The target is a bacterial RNA-binding protein. Its binding site is largely helical, with a hydrophobic stretch near the N-terminus and a more polar patch that extends onto strands.

Target sequence: MSSAKPLNQLIHQFLESIGIGGKIEENLAMVYWDSVVGKEISQHTNPFKIAEGILYVKVNDPVWRNELQFFKNEIIEKLNTKMGKHLVKDVKFY

The starting design is an 85-residue minibinder with two helices: MSDEDFKERRKRNAKMAKKIEEAQKKHEANKEKHMGKLFKLQKEAEEYDKQGKSIDGTEKKVKKAMKDFKKSIDKYKKKIEKILQ

Co-folded model of the target and the binder:
């Protein structure tokens, strides 16, 4: 068969390779945190790292640390919607 | 934790998020345009191939379109990096 097949493979490989990089995407998730969780949660939380899809968040109040466990899935959904991709898999509160 | 003012952090991050959203919107529009060009050329190559015609000209156009697409991505990346500074 013809040479069009290798060209289609080249296009596919190119489309898989393009992006802005994971480090920049990590920073976007942390920048979007405040807008996603709102003022009340924001003032008790500080996202400080994202690695392998896990967003690490320090919480300054033990009551909020426990409460935020129940909001986890909603927060993940909102963050991924803001970024337009499923980057955040989990959020861990410390 | 740092004695950093939460209020100032939130205002700074809100400004950055707004700028990033604007850049992201433009990027998505550019991405759609560049993707469309590549798919059009892909179909052109498939049609020429069916006719037994050479695809060397189309391949050259694809490589140029890929370079232009990559430049658009790099421009977006630099804009995001500047906002995050």

All structures and binding changes here are computed, and none is confirmed by measurement. Each step mutates the binder and is compared with the baseline, the best design so far.

## Step 1

Does Q42E+E46N+L84M bring stronger binding than the starting design? No, predicted binding weakens. E42 trades a hydrogen bond to target N8 for one to H12, while binder N46 and M84 keep their predecessors' partners. Farther off, the binder gains contacts near its N-terminus, but its E21 and Q24 lose target Y32, and E21 its salt bridge to K82, which may explain the decline.

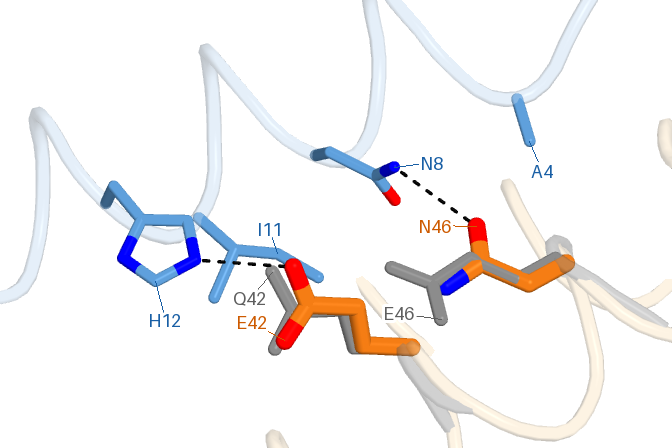
Q42E and E46N near target N8, I11 and H12, with the old binder laid onto the new pose, old side chains gray, new ones orange and target residues blue. The close-ups each come from a single predicted structure, whose polar contacts are dashed; the discussion ignores those that don't recur across predictions.

## Step 2

If the binder carried A17L+K77N, would it bind more strongly? No, it is predicted to weaken. Binder A17 rested against target Y32, and K77 against I20 and I24. The variant cannot be placed reliably, so its contacts are unknown; asparagine may lack the reach of lysine's long carbon chain.

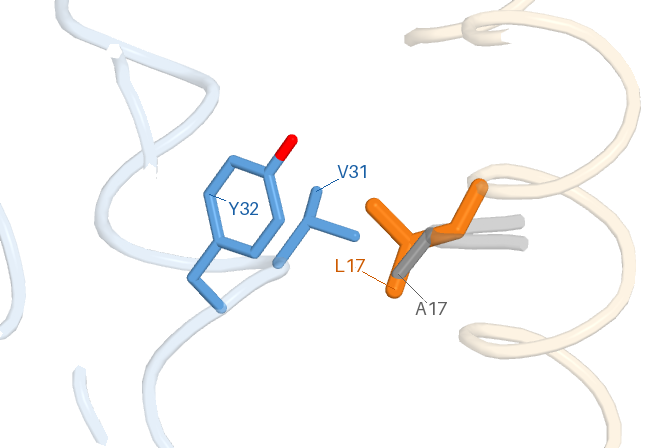
A17L beside target V31 and Y32.

## Step 3

Does E21F+E59Y+M66I raise, lower or preserve binding? It lowers predicted binding. Binder Y59 adds contact with target P6 and a hydrogen bond to L7's backbone, and I66 still meets L10 and F14. But F21 only grazes target Y32 and cannot form the salt bridge to K82, a plausible cost.

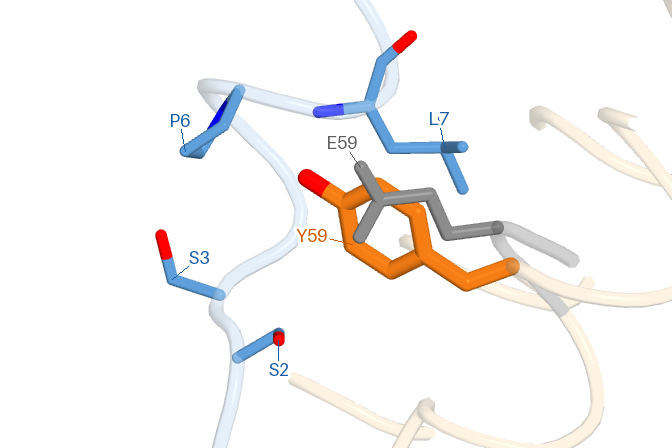
E59Y beside target P6 and L7.

## Step 4

Is N13I+E46N+I73F better, worse or a tie? Far worse, by prediction. Binder N13 and E46 hydrogen-bonded to target D34 and N8, and I73 lay against G19. No dependable pose emerges. Isoleucine cannot make N13's side-chain bond, and phenylalanine may crowd the target's loop, but neither is tested alone.

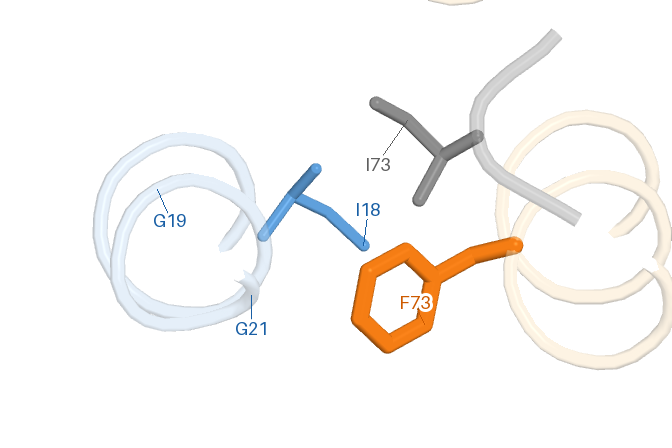
I73F near target I18, G19 and G21.

## Step 5

Does M35K+I73V strengthen binding? Yes, stronger binding is predicted, and this becomes the baseline. Binder K35 largely gives up methionine's contact with target L15. On the second helix, the smaller V73 touches target I18 as well as G19, and binder K70 also reaches I18. Less bulk may let this helix settle against the loop.

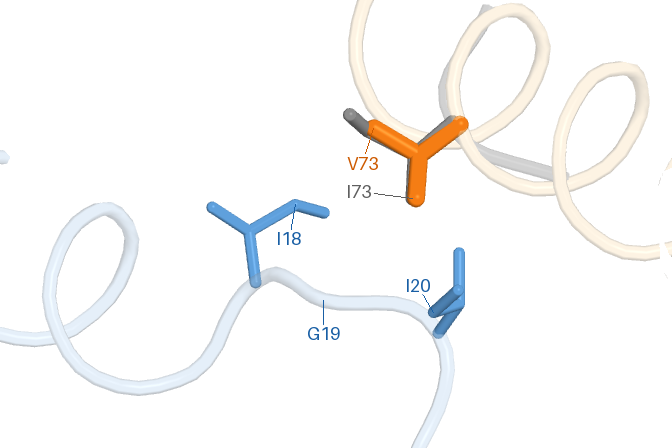
I73V beside target I18, G19 and I20.

## Step 6

Would the binder hold more tightly with A17Q+K77P? No, it is expected to weaken. Binder Q17 still meets target Y32, but E21 and Q24 lose that ring, and the K82 salt bridge goes. P77 retains only a trace of lysine's contact with target I24, and proline may distort the second helix.

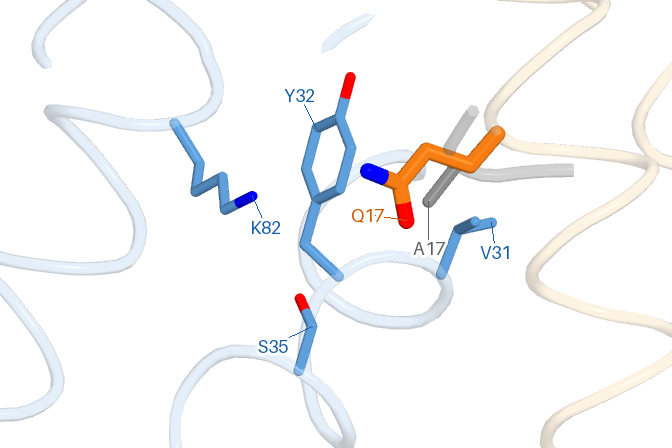
A17Q near target V31, Y32 and K82.

## Step 7

Does V73I+E81S raise, lower or preserve binding? It lowers modelled binding. With isoleucine restored, binder positions 73 and 70 both lose target I18, while the short S81 scarcely reaches I24. This fits a preference for valine at 73, though the serine could also be responsible.

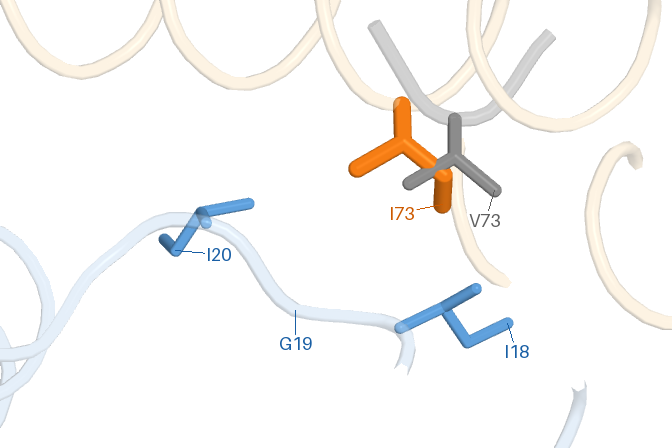
V73I beside target I18, G19 and I20.

## Step 8

Is I20A+A29K+E46N better, worse or a tie? Better, as computed, and all three mutations carry forward. Binder position 20 shifts from target L28 to Y32, and neighboring N13 now meets V31, suggesting that alanine lets the first helix sit closer. Binder N46 keeps the hydrogen bond to target N8, and position 29 makes no lasting contact either way. E46N also appeared in two losing variants, so its own effect is unclear.

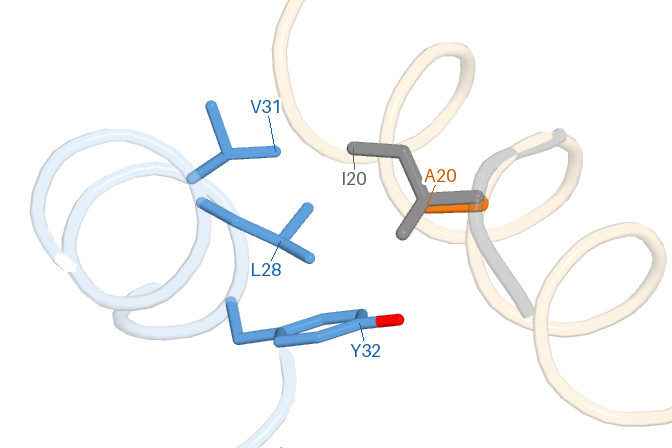
I20A near target L28, V31 and Y32.

## Step 9

Does E59L+V62W bring stronger binding than the baseline? No, predicted binding falls sharply. Binder E59 and V62 both lay against target L7, with V62 also touching I11. The variant has no trustworthy placement; tryptophan may be too large for a space that valine filled.

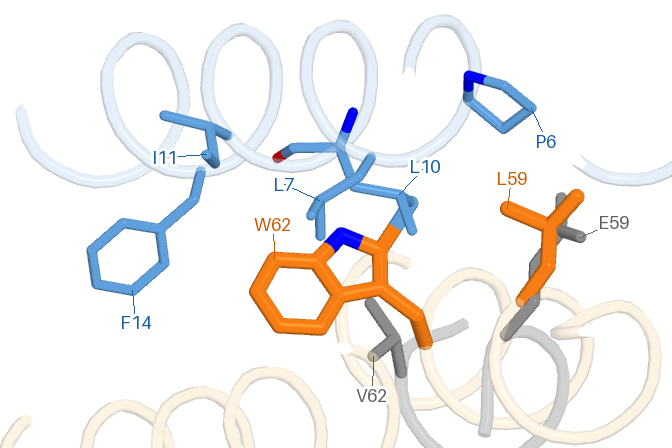
V62W and E59L near target L7, L10 and I11.

## Step 10

If the binder carried R9K+K77R, would binding improve? No, it is predicted to weaken greatly. Binder R9 formed a salt bridge to target D34 and hydrogen bonds to N46 and the S42 and T45 backbones. K9 merely brushes target N46, probably because one amine cannot replace arginine's several donors. Binder R10 takes over some bonds, and R77 trades hydrophobic packing for polar links to target E25 and I20's backbone, but first-helix contacts with V31 and Y32 are lost.

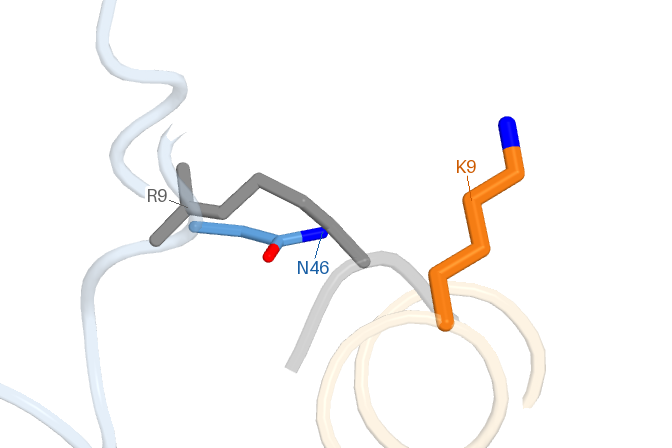
R9K near target N46, with the old binder laid onto the new pose.

## Step 11

Does E21D+E81M raise, lower or preserve binding? It raises predicted binding, and the pair joins the baseline. Binder D21 keeps the salt bridge to target K82 and replaces packing against Y32 with a backbone hydrogen bond. M81 meets target I24 as glutamate did, and its nonpolar chain probably suits isoleucine better. Either mutation could account for the gain.

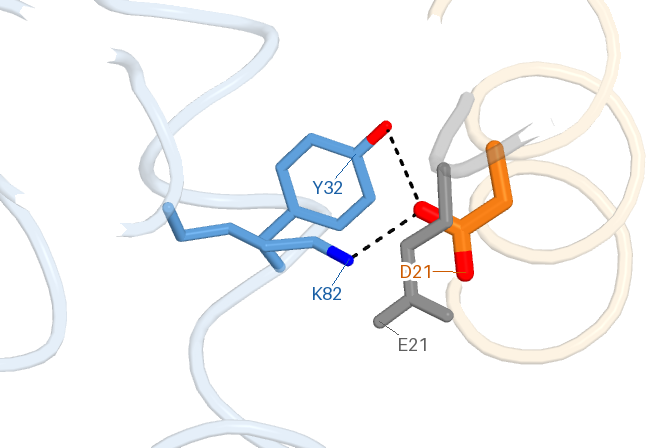
E21D beside target Y32 and K82.

## Step 12

Is D5T+K7E+Y48L better, worse or a tie? Worse, in the prediction. None of these binder positions holds a stable target contact before or after. Binder R10 loses target S42 and Q43, and F6 exchanges N60 for Q43, so the effect may be indirect.

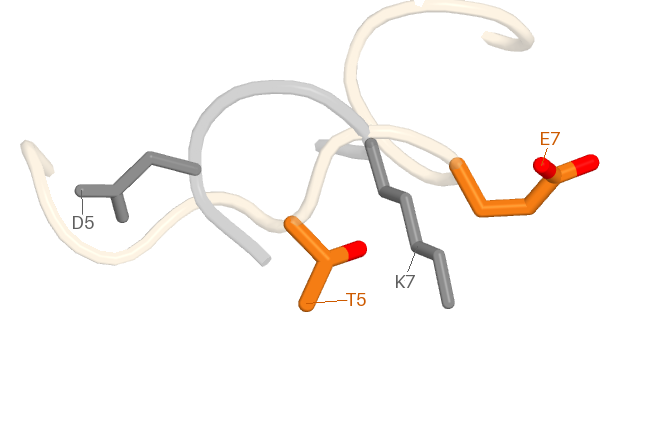
K7E and D5T, with no target residue close enough to draw.

## Step 13

Does S2P+Y48L+L84M strengthen binding? No, computed binding drops steeply. Binder positions 2 and 48 stay off the interface, M84 keeps leucine's contacts with target N27, L28 and V31, and binder Q42 gains a hydrogen bond to N8. The contacts do not explain this loss.

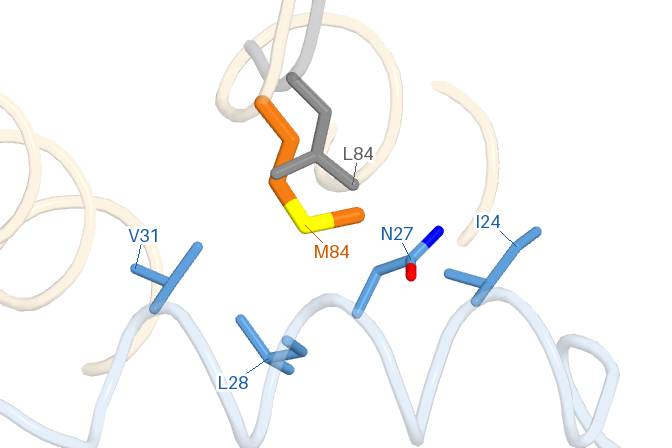
L84M near target N27, L28 and V31.

## Step 14

Would R10Q+N13V make the binder hold more tightly? No, it is expected to be much weaker. Binder R10 lay across target D34, S42 and Q43, whereas the shorter, neutral Q10 only skims S35. V13 still meets target V31, but binder D21 loses its bonds to Y32 and K82, suggesting a disturbance along the first helix.

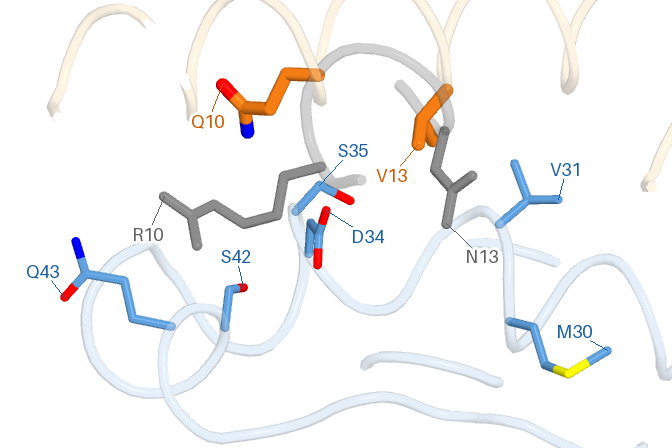
R10Q and N13V near target V31, D34, S35, S42 and Q43.

## Step 15

Does R9N+M66Y raise, lower or preserve binding? It lowers predicted binding substantially, and the pose becomes uncertain. Asparagine cannot supply binder R9's salt bridge to target D34. Tyrosine may also fit poorly where the flexible M66 lay against target L10 and F14.

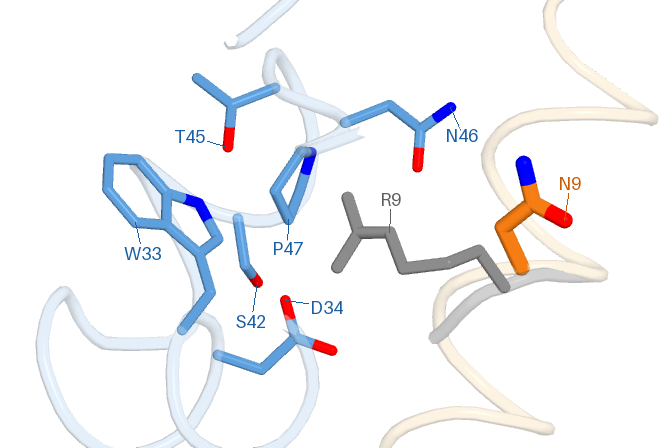
R9N near target D34, T45 and N46.

## Step 16

Is F6P+F39Y better, worse or a tie? A predicted tie, so the baseline stays. Binder F6 covered target H44, T45, N46 and N60, while P6 touches only Q43; Y39 keeps phenylalanine's contact with L15. Binder N13 gains a hydrogen bond to target D34, which may compensate, or the F6 ring may contribute little.

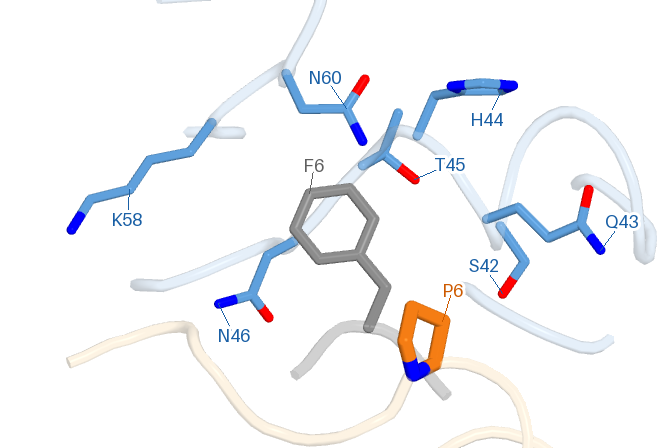
F6P near target Q43, H44, T45, N46 and N60.

## Step 17

Does Q42I+D49E bring stronger binding than the baseline? No, predicted binding weakens greatly. Binder I42 keeps target I11 but loses N8, as does binder N46. The longer E49 still bonds to target S3 and A4 but gives up S2. Both mutations may upset the polar fit at the target's N-terminus.

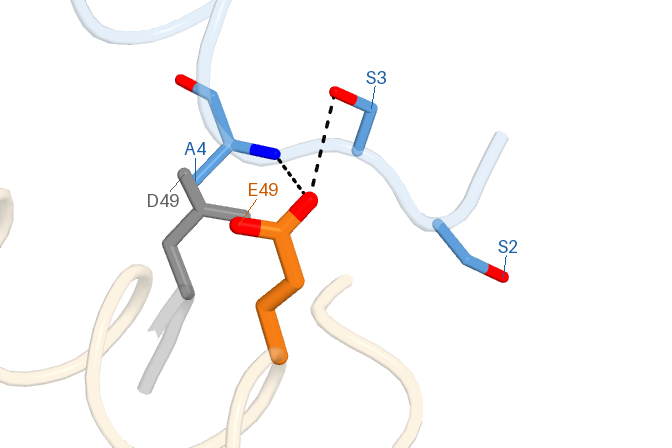
D49E beside target S2, S3 and A4.

## What the target wants

The best design comes from step 11 and carries I20A+E21D+A29K+M35K+E46N+I73V+E81M. It has a confidently modelled interface and is predicted to bind far better than the start.

Final sequence: MSDEDFKERRKRNAKMAKKADEAQKKHEKNKEKHKGKLFKLQKEANEYDKQGKSIDGTEKKVKKAMKDFKKSVDKYKKKIMKILQ

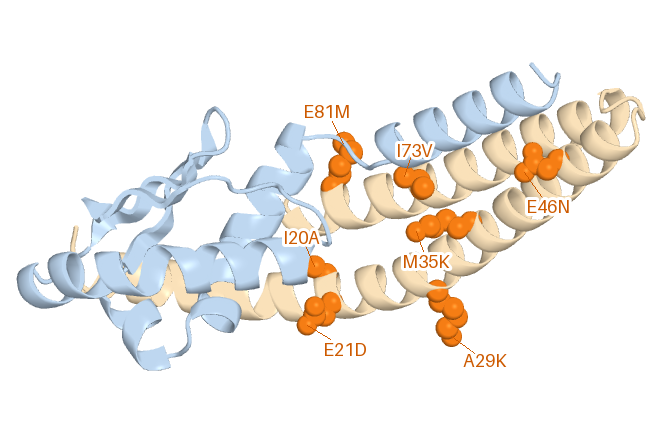
The final complex, with the target pale blue, the binder pale orange and side chains that differ from the start as orange spheres.

Since mutations came in groups, single-position preferences are inferences. On the binder's first helix, the predictions favor arginines at 9 and 10 near target D34, alanines at 17 and 20 against Y32, and aspartate at 21 paired with K82, supported by Q24. They also favor polar Q42, N46 and D49 along the target's N-terminus.

On the second helix, they favor moderate hydrophobic side chains: V62 and M66 against target L7, L10, I11 and F14, V73 at the I18 loop, and M81 with the long K77 against I24.

The predictions argue against replacing either arginine or K77, putting large rings at 62, 66 or 73, or removing the acid at 21. Even binder positions off the interface cannot be assumed free to change.